Researcher: The target is the pyridoxamine 5'-phosphate oxidase N-terminal domain-containing protein.

Target sequence: MTPSPSDPIPLTDAVRALLDGKNFASVATLGPDGAPRNSVVWIKRDGDTVLFSSTDGRQKVRNLRRDPRVSLSVFDLADPYTSAEIRGTAEILPDEGKRLPHELSHKYLGIDPPAEKDDEVRVIIRVVPHRIVGFSA

Starting minibinder sequence: MLSKEEIKEISEALMRKGLAKHFKENGINVGPTEYVFQRMDRDSLLAIVRKVLRDDPNVSKKETEELISIFRDVLDERD

Folding the sequences together gives this model.
Amino acid sequence: MTPSPSDPIPLTDAVRALLDGKNFASVATLGPDGAPRNSVVWIKRDGDTVLFSSTDGRQKVRNLRRDPRVSLSVFDLADPYTSAEIRGTAEILPDEGKRLPHELSHKYLGIDPPAEKDDEVRVIIRVVPHRIVGFSA
Amino acid sequence: MLSKEEIKEISEALMRKGLAKHFKENGINVGPTEYVFQRMDRDSLLAIVRKVLRDDPNVSKKETEELISIFRDVLDERD
């Protein structure tokens, strides 16, 4: 069996720095008709993967459950000519303690997030990179 | 007395103003404000706006939470 071009790859130091900054990620997912959908999220790096949070039931989560292909586009807000696109696959993990939204709020704002309704269910979306495209650091 | 549509329009204007203030205070130009307002997930957007309101000496803590509740309802209706 030949290796897949979609095998996981490590991040570079330049990409890790970009992901660790307070930059926003544009997330592309595939709808049920194959049409692309896009939204903007806060991100946190976990080793060579990228995490973002969502309430369960959002369109991007439904899209990723059906087709886990995902693209993240991130540019440096302080220097927007520094950027990366990360193409990968998503894993959807439970977040019963709602830890990731708290970690993200502290990363970006340094405070706790607003209270959520008791019945809101949260998931962690873990993006495993398979390809990184398109920037110079 | 404000109509539901007027509340929506005022709420959206206030959220945009809060985002613009946040980006300016962090050295980011105003250009991404509309993109973020339209595309950022509800909870992250509300977290930013809440921080701006909490830091505003002219807005009480009670007023902040009341505004955030209104803004959440407005954002929930558009999705």
């Amino acid at each position: 069996m030949t290796p897949s071009p979609s095998d996981p790859i490590p991040l570079t130091d330049a990409v890790r720095a970009l992901l660790d900054g307070k930059n926003f990620a544009s997330v592309a997912t595939l709808g049920p008709d194959g049409a692309p959908r896009n939204s903007v999220v806060w991100i946190k790096r976990d080793g060579d993967t990228v995490l973002f949070s969502s309430t369960d039931g959002r369109q991007k989560v439904r899209n990723l459950r059906r087709d886990p292909r995902v693209s993240l586009s991130v540019f440096d807000l302080a220097d927007p000519y520094t950027s990366a696109e990360i193409r990968g696959t998503a894993e959807i993990l439970p977040d019963e303690g709602k830890r990731l939204p708290h970690e993200l709020s502290h990363k970006y704002l340094g405070i706790d997030p607003p209270a959520e309704k008791d019945d809101e269910v949260r998931v962690i979306i873990r993006v495993v990179p398979h390809r990184i495209v398109g920037f110079s650091a | 007395m404000l109509s539901k549509e007027e509340i929506k329009e005022i709420s959206e204007a206030l959220m945009r103003k809060g985002l613009a203030k946040h980006f300016k205070e962090n050295g980011i130009n105003v250009g991404p404000t509309e993109y973020v307002f339209q595309r950022m997930d509800r909870d992250s957007l509300l977290a930013i706006v809440r921080k701006v309101l909490r830091d505003d000496p002219n807005v009480s803590k009670k007023e902040t939470e009341e505004l955030i509740s209104i803004f959440r309802d407005v954002l929930d209706e558009r999705d």

Modeller: Every structure and binding outcome here is a prediction, with no measurement behind it.

Researcher: What does I48L, in the binder's third helix, do?

Modeller: Predicted affinity falls sharply. In the parent, I48 rests against target W42, whereas the mutant cannot be placed on the target with confidence. Leucine matches isoleucine in size and is also hydrophobic, so the branching of the side chain probably matters to the fit against the tryptophan ring. The parent is kept.

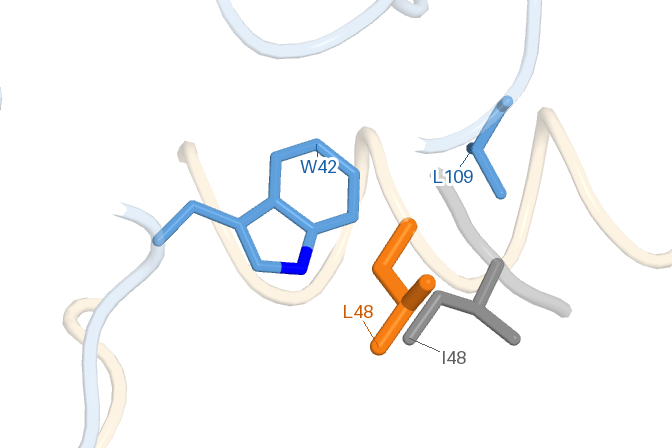
I48L laid onto the parent's pose, with the old side chain gray, the new one orange, and target W42 and L109 blue. The close-ups each come from a single predicted structure, whose polar contacts are dashed; the text follows the consensus of the predictions, so the two can differ.

Researcher: And F23Q, in the first helix?

Modeller: It is predicted to be deleterious. Binder F23 makes an aromatic contact with target F24, and with glutamine no reliable pose emerges. A polar amide is likely a poor partner for that ring, so phenylalanine stays.

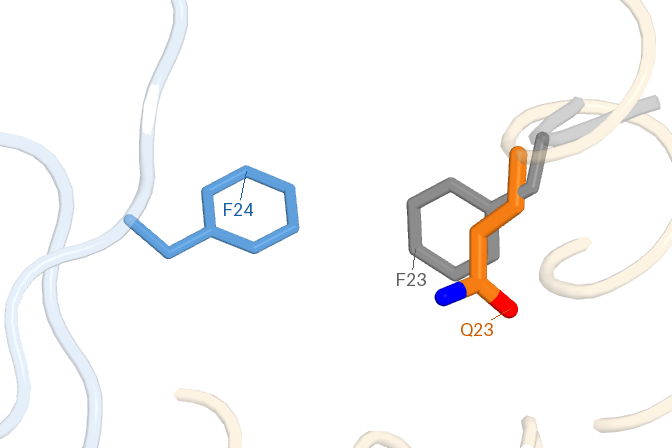
F23Q superimposed on the parent's pose, beside target F24.

Researcher: How does D41M, in the loop before the third helix, fare?

Modeller: Predicted affinity decreases greatly, and aspartate is retained. Binder D41 forms a backbone-to-backbone hydrogen bond with target V40, while the mutant's placement is uncertain. Methionine has the same backbone groups, so that bond alone does not explain the loss. Aspartate often caps the start of a helix, and may hold this loop in shape that way.

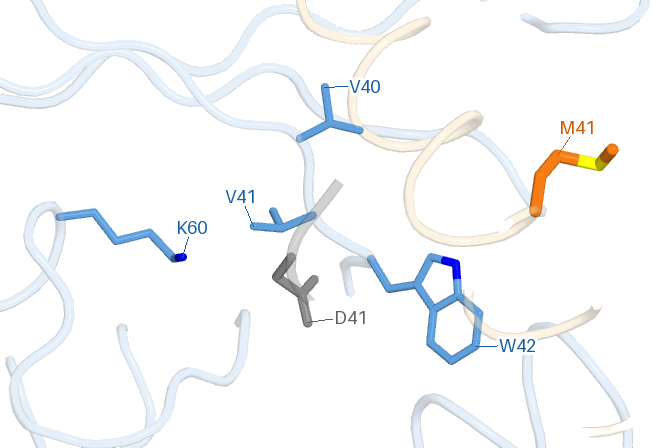
D41M on the parent's pose, with target V40, V41, W42 and K60.

Researcher: What about L46G, within the third helix?

Modeller: It is predicted to diminish binding severely. Binder L46 only grazes target P114, yet the mutant has no dependable bound pose. Glycine removes a hydrophobic side chain and makes a helix less stable, so the damage may lie in the binder's own fold. Leucine stays.

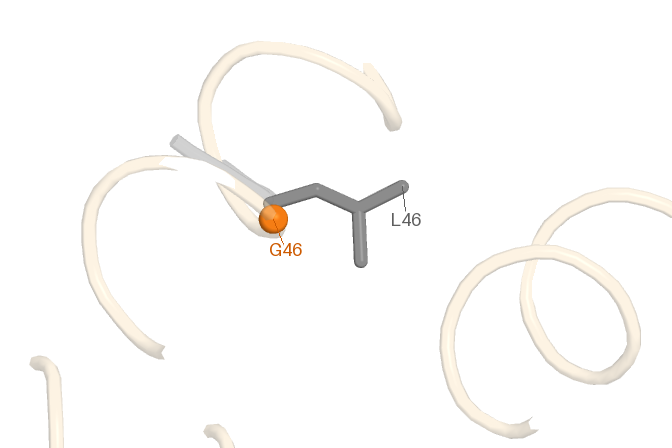
L46G laid onto the parent's pose, with no target residue near enough to draw.

Researcher: What happens with V49T, in the same helix?

Modeller: Predicted affinity rises, and this mutant becomes the parent. Neither valine nor the similarly shaped but more polar threonine holds a contact with the target. Elsewhere, binder F23 and P32 now meet target L77, and binder I28 meets target A78. The benefit may therefore be indirect, through a small change in how the binder sits.

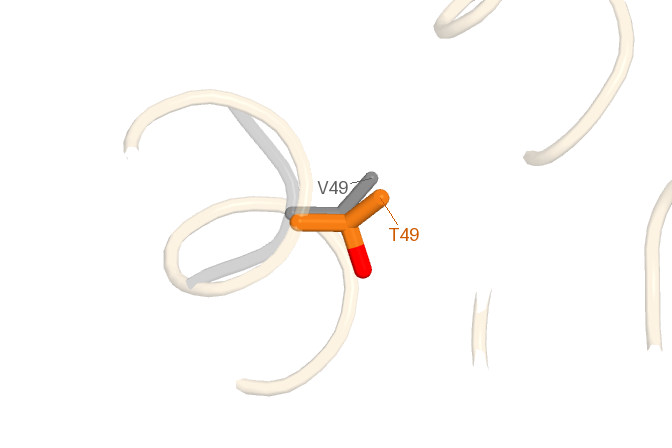
V49T, with no target residue close enough to appear.

Researcher: On that parent, what does I48Q do?

Modeller: It is predicted to be strongly deleterious. Isoleucine lies against target W42, but with glutamine the complex cannot be modelled confidently. Changing both shape and polarity presumably spoils the fit to the ring, and the substitution is dropped.

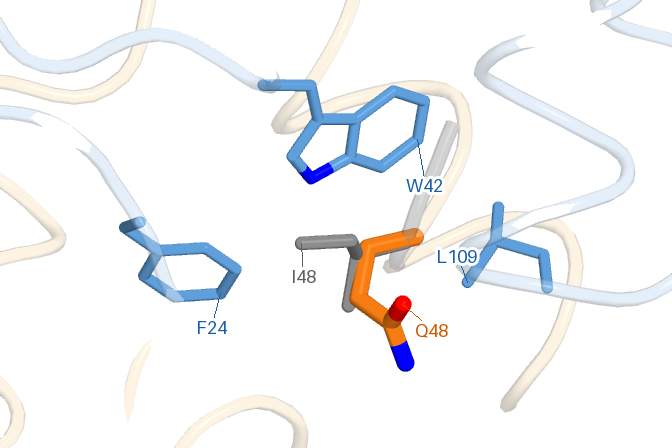
I48Q overlaid on the parent's pose, with target F24, W42 and L109.

Researcher: And R39H, in the second helix?

Modeller: Predicted affinity is essentially unchanged. Histidine preserves both the packing and the backbone hydrogen bond with target V40, while losing arginine's hydrogen bond to the backbone of target N38. That second bond thus appears dispensable. With nothing gained, the parent keeps arginine.

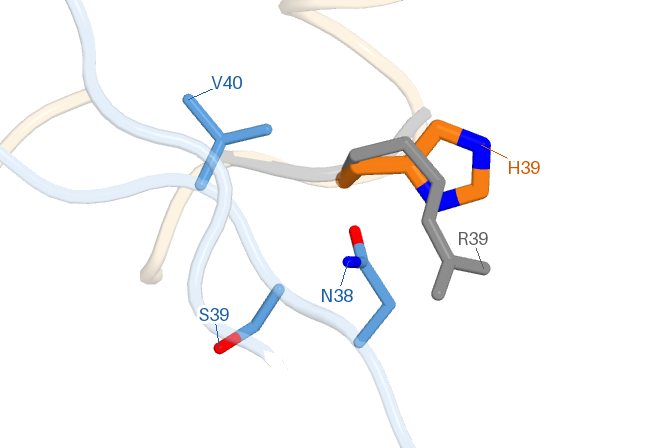
R39H alongside target N38, S39 and V40.

Researcher: What comes of V59I, in the loop after the third helix?

Modeller: Predicted affinity decreases, so valine remains. Neither residue has a lasting contact with the target, but the interface shifts. Binder F23, I28 and R39 lose their respective contacts with target L77, A78 and N38, and binder D43 approaches the like-charged target E120. These changes may outweigh new contacts from binder I48 to target L109 and from binder R72 to the backbone of target A115.

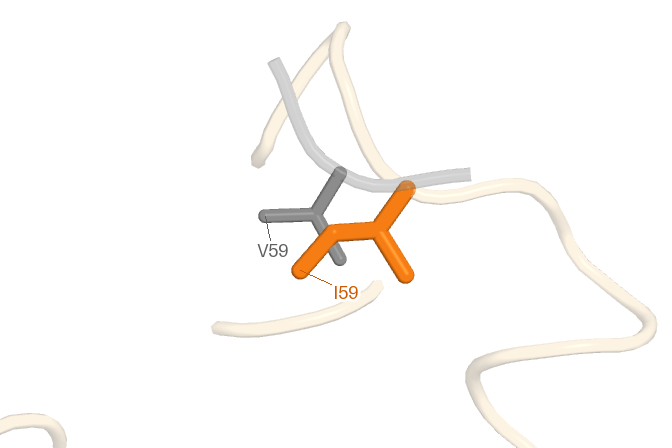
V59I, with no target residue within drawing range.

Researcher: How about A47I, in the third helix?

Modeller: There is a steep fall in predicted affinity. The binder's small alanine nestles against target W42 and P114, whereas isoleucine yields no trustworthy pose. A bulky side chain that branches next to the backbone probably cannot fit there. The parent stands.

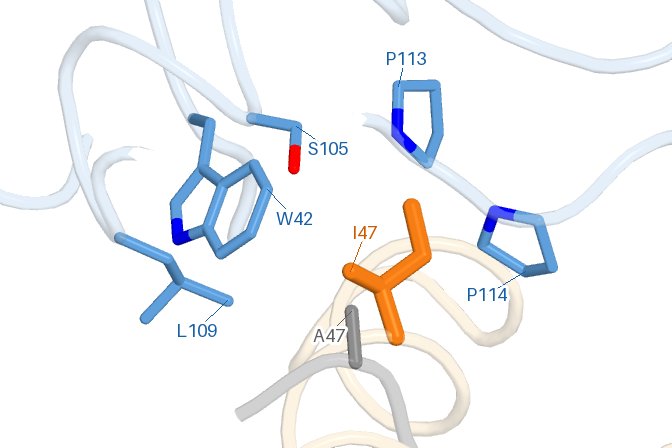
A47I among target W42, S105, L109, P113 and P114.

Researcher: And A47S at the same position?

Modeller: That one is predicted to be neutral. Serine still touches target W42, though it no longer packs against target P114. Staying small seems to be enough, even with an added hydroxyl. Alanine is carried forward.

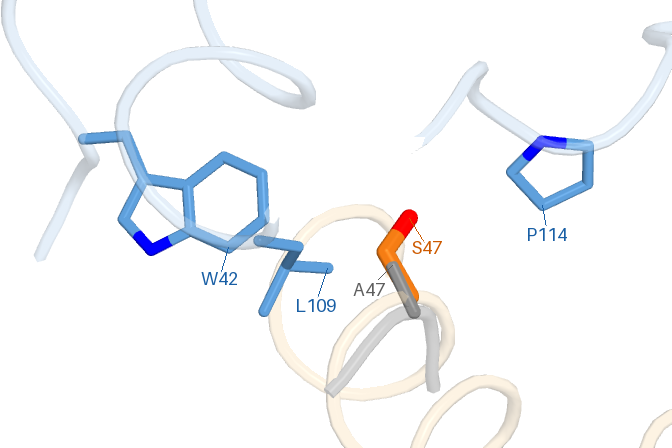
A47S with target W42, L109 and P114.

Researcher: What does R54L do, farther along that helix?

Modeller: It is predicted to boost binding, and it joins V49T in the parent. Arginine has no stable target contact, while leucine just brushes target I111. A nonpolar side chain may suit that hydrophobic edge, although so light a touch is only a partial explanation.

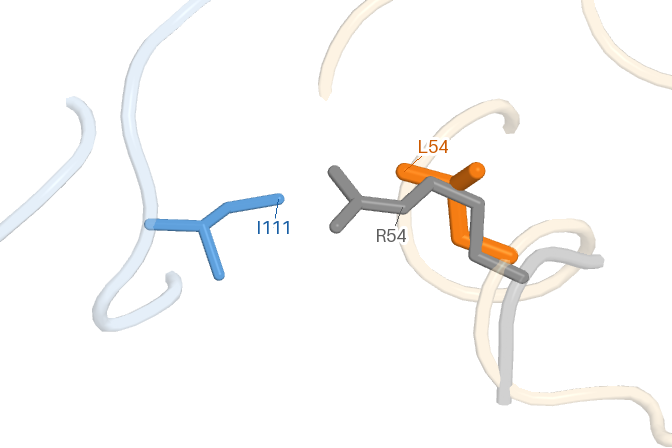
R54L next to target I111.

Researcher: What about P32L, in the second helix?

Modeller: Predicted affinity increases greatly. Proline lies against target L77, whereas leucine reaches target F75. Binder D79 also gains packing with target R58 and a hydrogen bond to the backbone of target Q59, while binder R39 loses its bond to target N38. Leucine plausibly covers the aromatic surface better, and releasing proline's backbone constraint may help too. This mutant is the new parent.

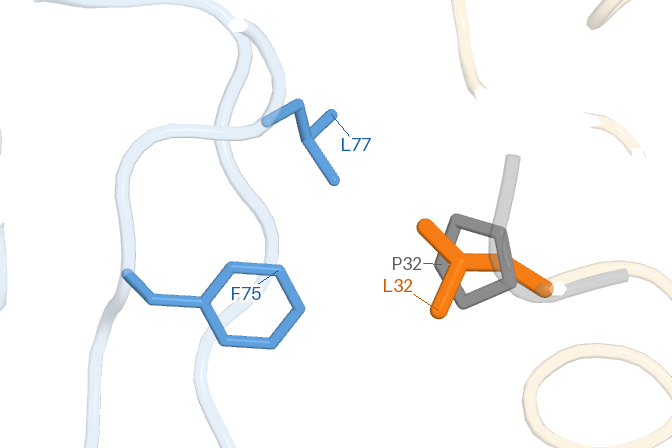
P32L beside target F75 and L77.

Researcher: How does I10L, in the first helix, compare?

Modeller: Predicted affinity holds level. Neither side chain engages the target steadily, which may be why the change in branching is tolerated. Binder D79 stops packing against target R58 at no evident cost. The substitution is not adopted.

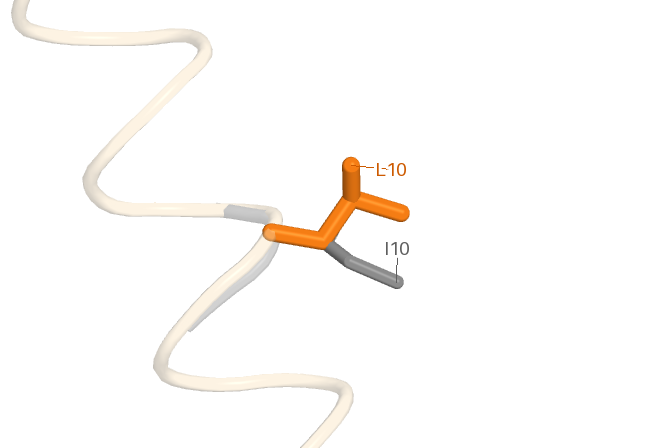
I10L, with no target residue near enough to show.

Researcher: And M40V, in the loop after the second helix?

Modeller: This is predicted to diminish binding. Both methionine and valine contact target F24 and V40, but in the mutant, binder L32 loses target F75. The shorter, branched valine may reseat the neighbouring helix as it maintains its own contacts. Methionine stays.

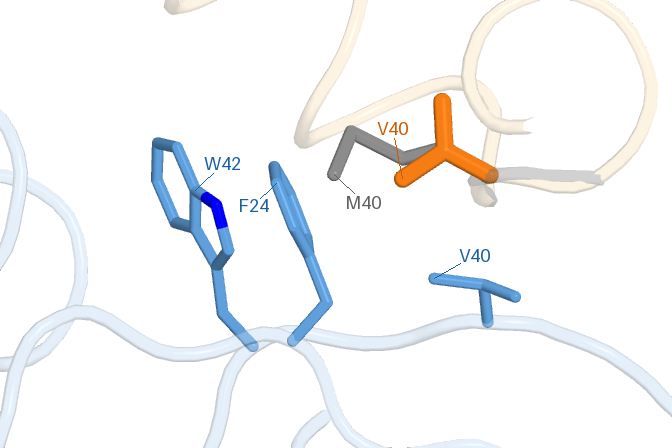
Binder M40V with target F24, V40 and W42.

Researcher: What is the effect of D76N, in the fourth helix?

Modeller: Predicted affinity hardly moves. Aspartate and asparagine each only skim target R58, suggesting that the negative charge contributes little despite the nearby arginine. The parent is unchanged.

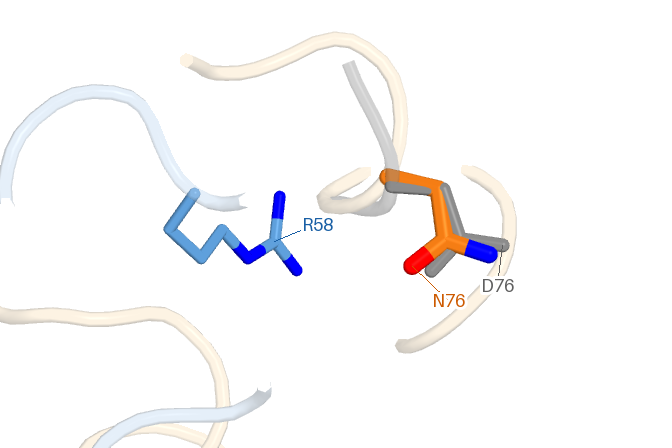
D76N near target R58.

Researcher: Back in the third helix, what does A47L do?

Modeller: Predicted affinity falls. Leucine keeps alanine's contacts with target W42 and P114 and adds target P113. However, binder R72 loses its hydrogen bond to the backbone of target A115, and binder D43 moves away from the like-charged target E116. The extra bulk may push against this target loop, consistent with serine being tolerated and isoleucine not. Alanine is retained.

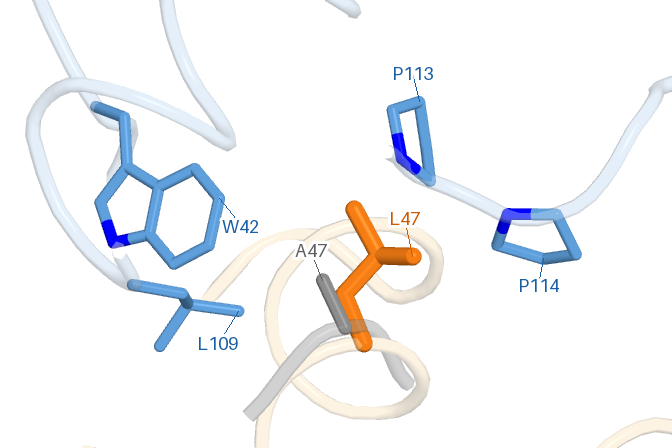
A47L with target W42, L109, P113 and P114.

Researcher: And I48G, one residue along?

Modeller: A large decrease in predicted affinity follows. Isoleucine's packing against target W42 disappears, leaving glycine in faint contact with target L109. Binder S44 also loses that tryptophan, and binder D41 loses its backbone bond to target V40. Binder L19 and H22 pick up contacts with target F24, suggesting that the binder shifts once its anchor is gone. The parent is kept.

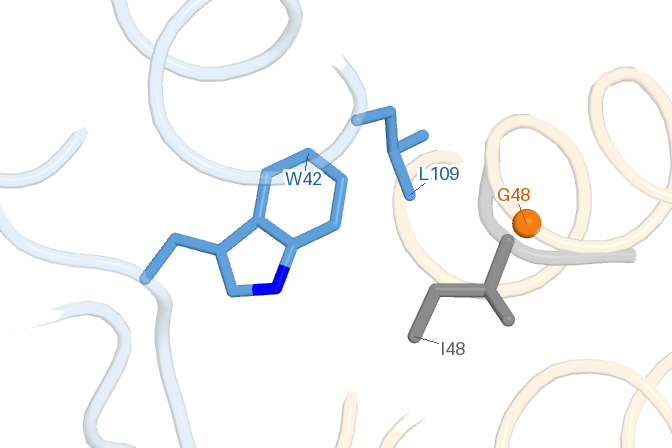
I48G beside target W42 and L109.

Researcher: What about I48E?

Modeller: It is predicted to be highly deleterious. Glutamate lies against target W42, as isoleucine does, and even adds a hydrogen bond to it. That bond probably cannot repay the cost of taking a charged group out of water into hydrophobic surroundings. Isoleucine remains.

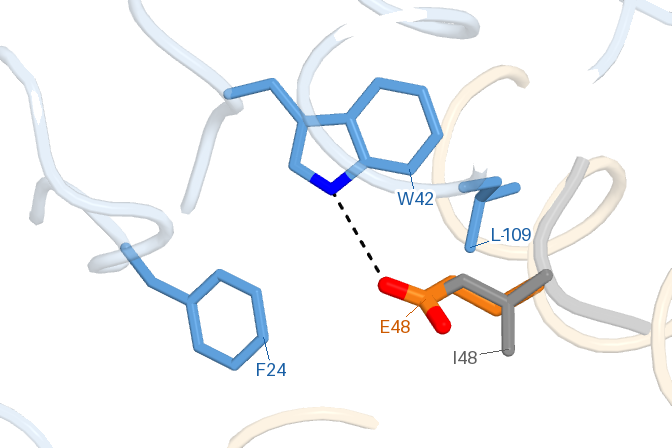
I48E among target F24, W42 and L109.

Researcher: How does S69D, in the fourth helix, fare?

Modeller: It is predicted to be neutral and is not carried forward. Neither serine nor aspartate makes a persistent target contact, so the added charge seems to have little bearing on the interface.

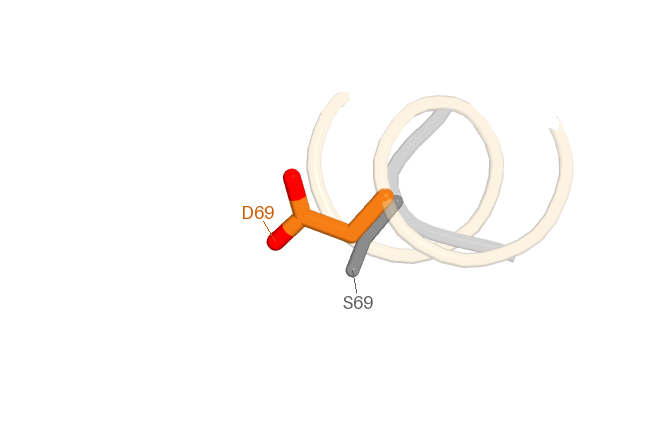
S69D, with no target residue close enough to draw.

Researcher: Which design is best overall?

Modeller: The one carrying P32L/V49T/R54L. Its predicted affinity is far above that of the start, and its interface is modelled with confidence.

Final sequence: MLSKEEIKEISEALMRKGLAKHFKENGINVGLTEYVFQRMDRDSLLAITRKVLLDDPNVSKKETEELISIFRDVLDERD

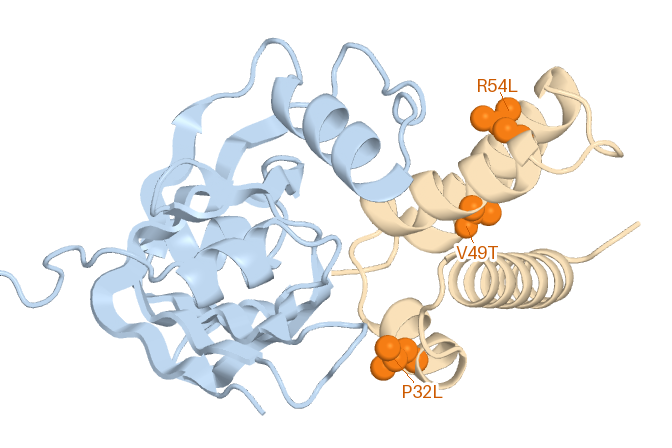
The whole final complex, with the target pale blue, the binder pale orange and the P32L/V49T/R54L side chains as orange spheres.

Researcher: So what does this target want from a binder?

Modeller: The predictions favor closely fitted hydrophobic contact in two areas. Around target W42, they call for isoleucine at binder position 48 and a small residue, alanine or serine, at 47. Across target F24, V40, F75 and L77, they favor the binder's aromatic F23, long M40 and nonpolar L32. Binder I28, Y35 and V36 also pack there, though no mutant tests them.

Between these areas, binder residues 39 and 41 hydrogen-bond through their backbones to target V40, with arginine or histidine acceptable at 39 and aspartate preferred over methionine at 41. Binder D43 adds an untested salt bridge to target R122. Outside the main contacts, the predictions favor leucine at binder positions 46 and 54, threonine at 49 and valine at 59.

What they disfavor in the binder is bulk at 47, glutamine at 23, valine at 40, glycine at 46, and every replacement tried at 48, even one as conservative as leucine.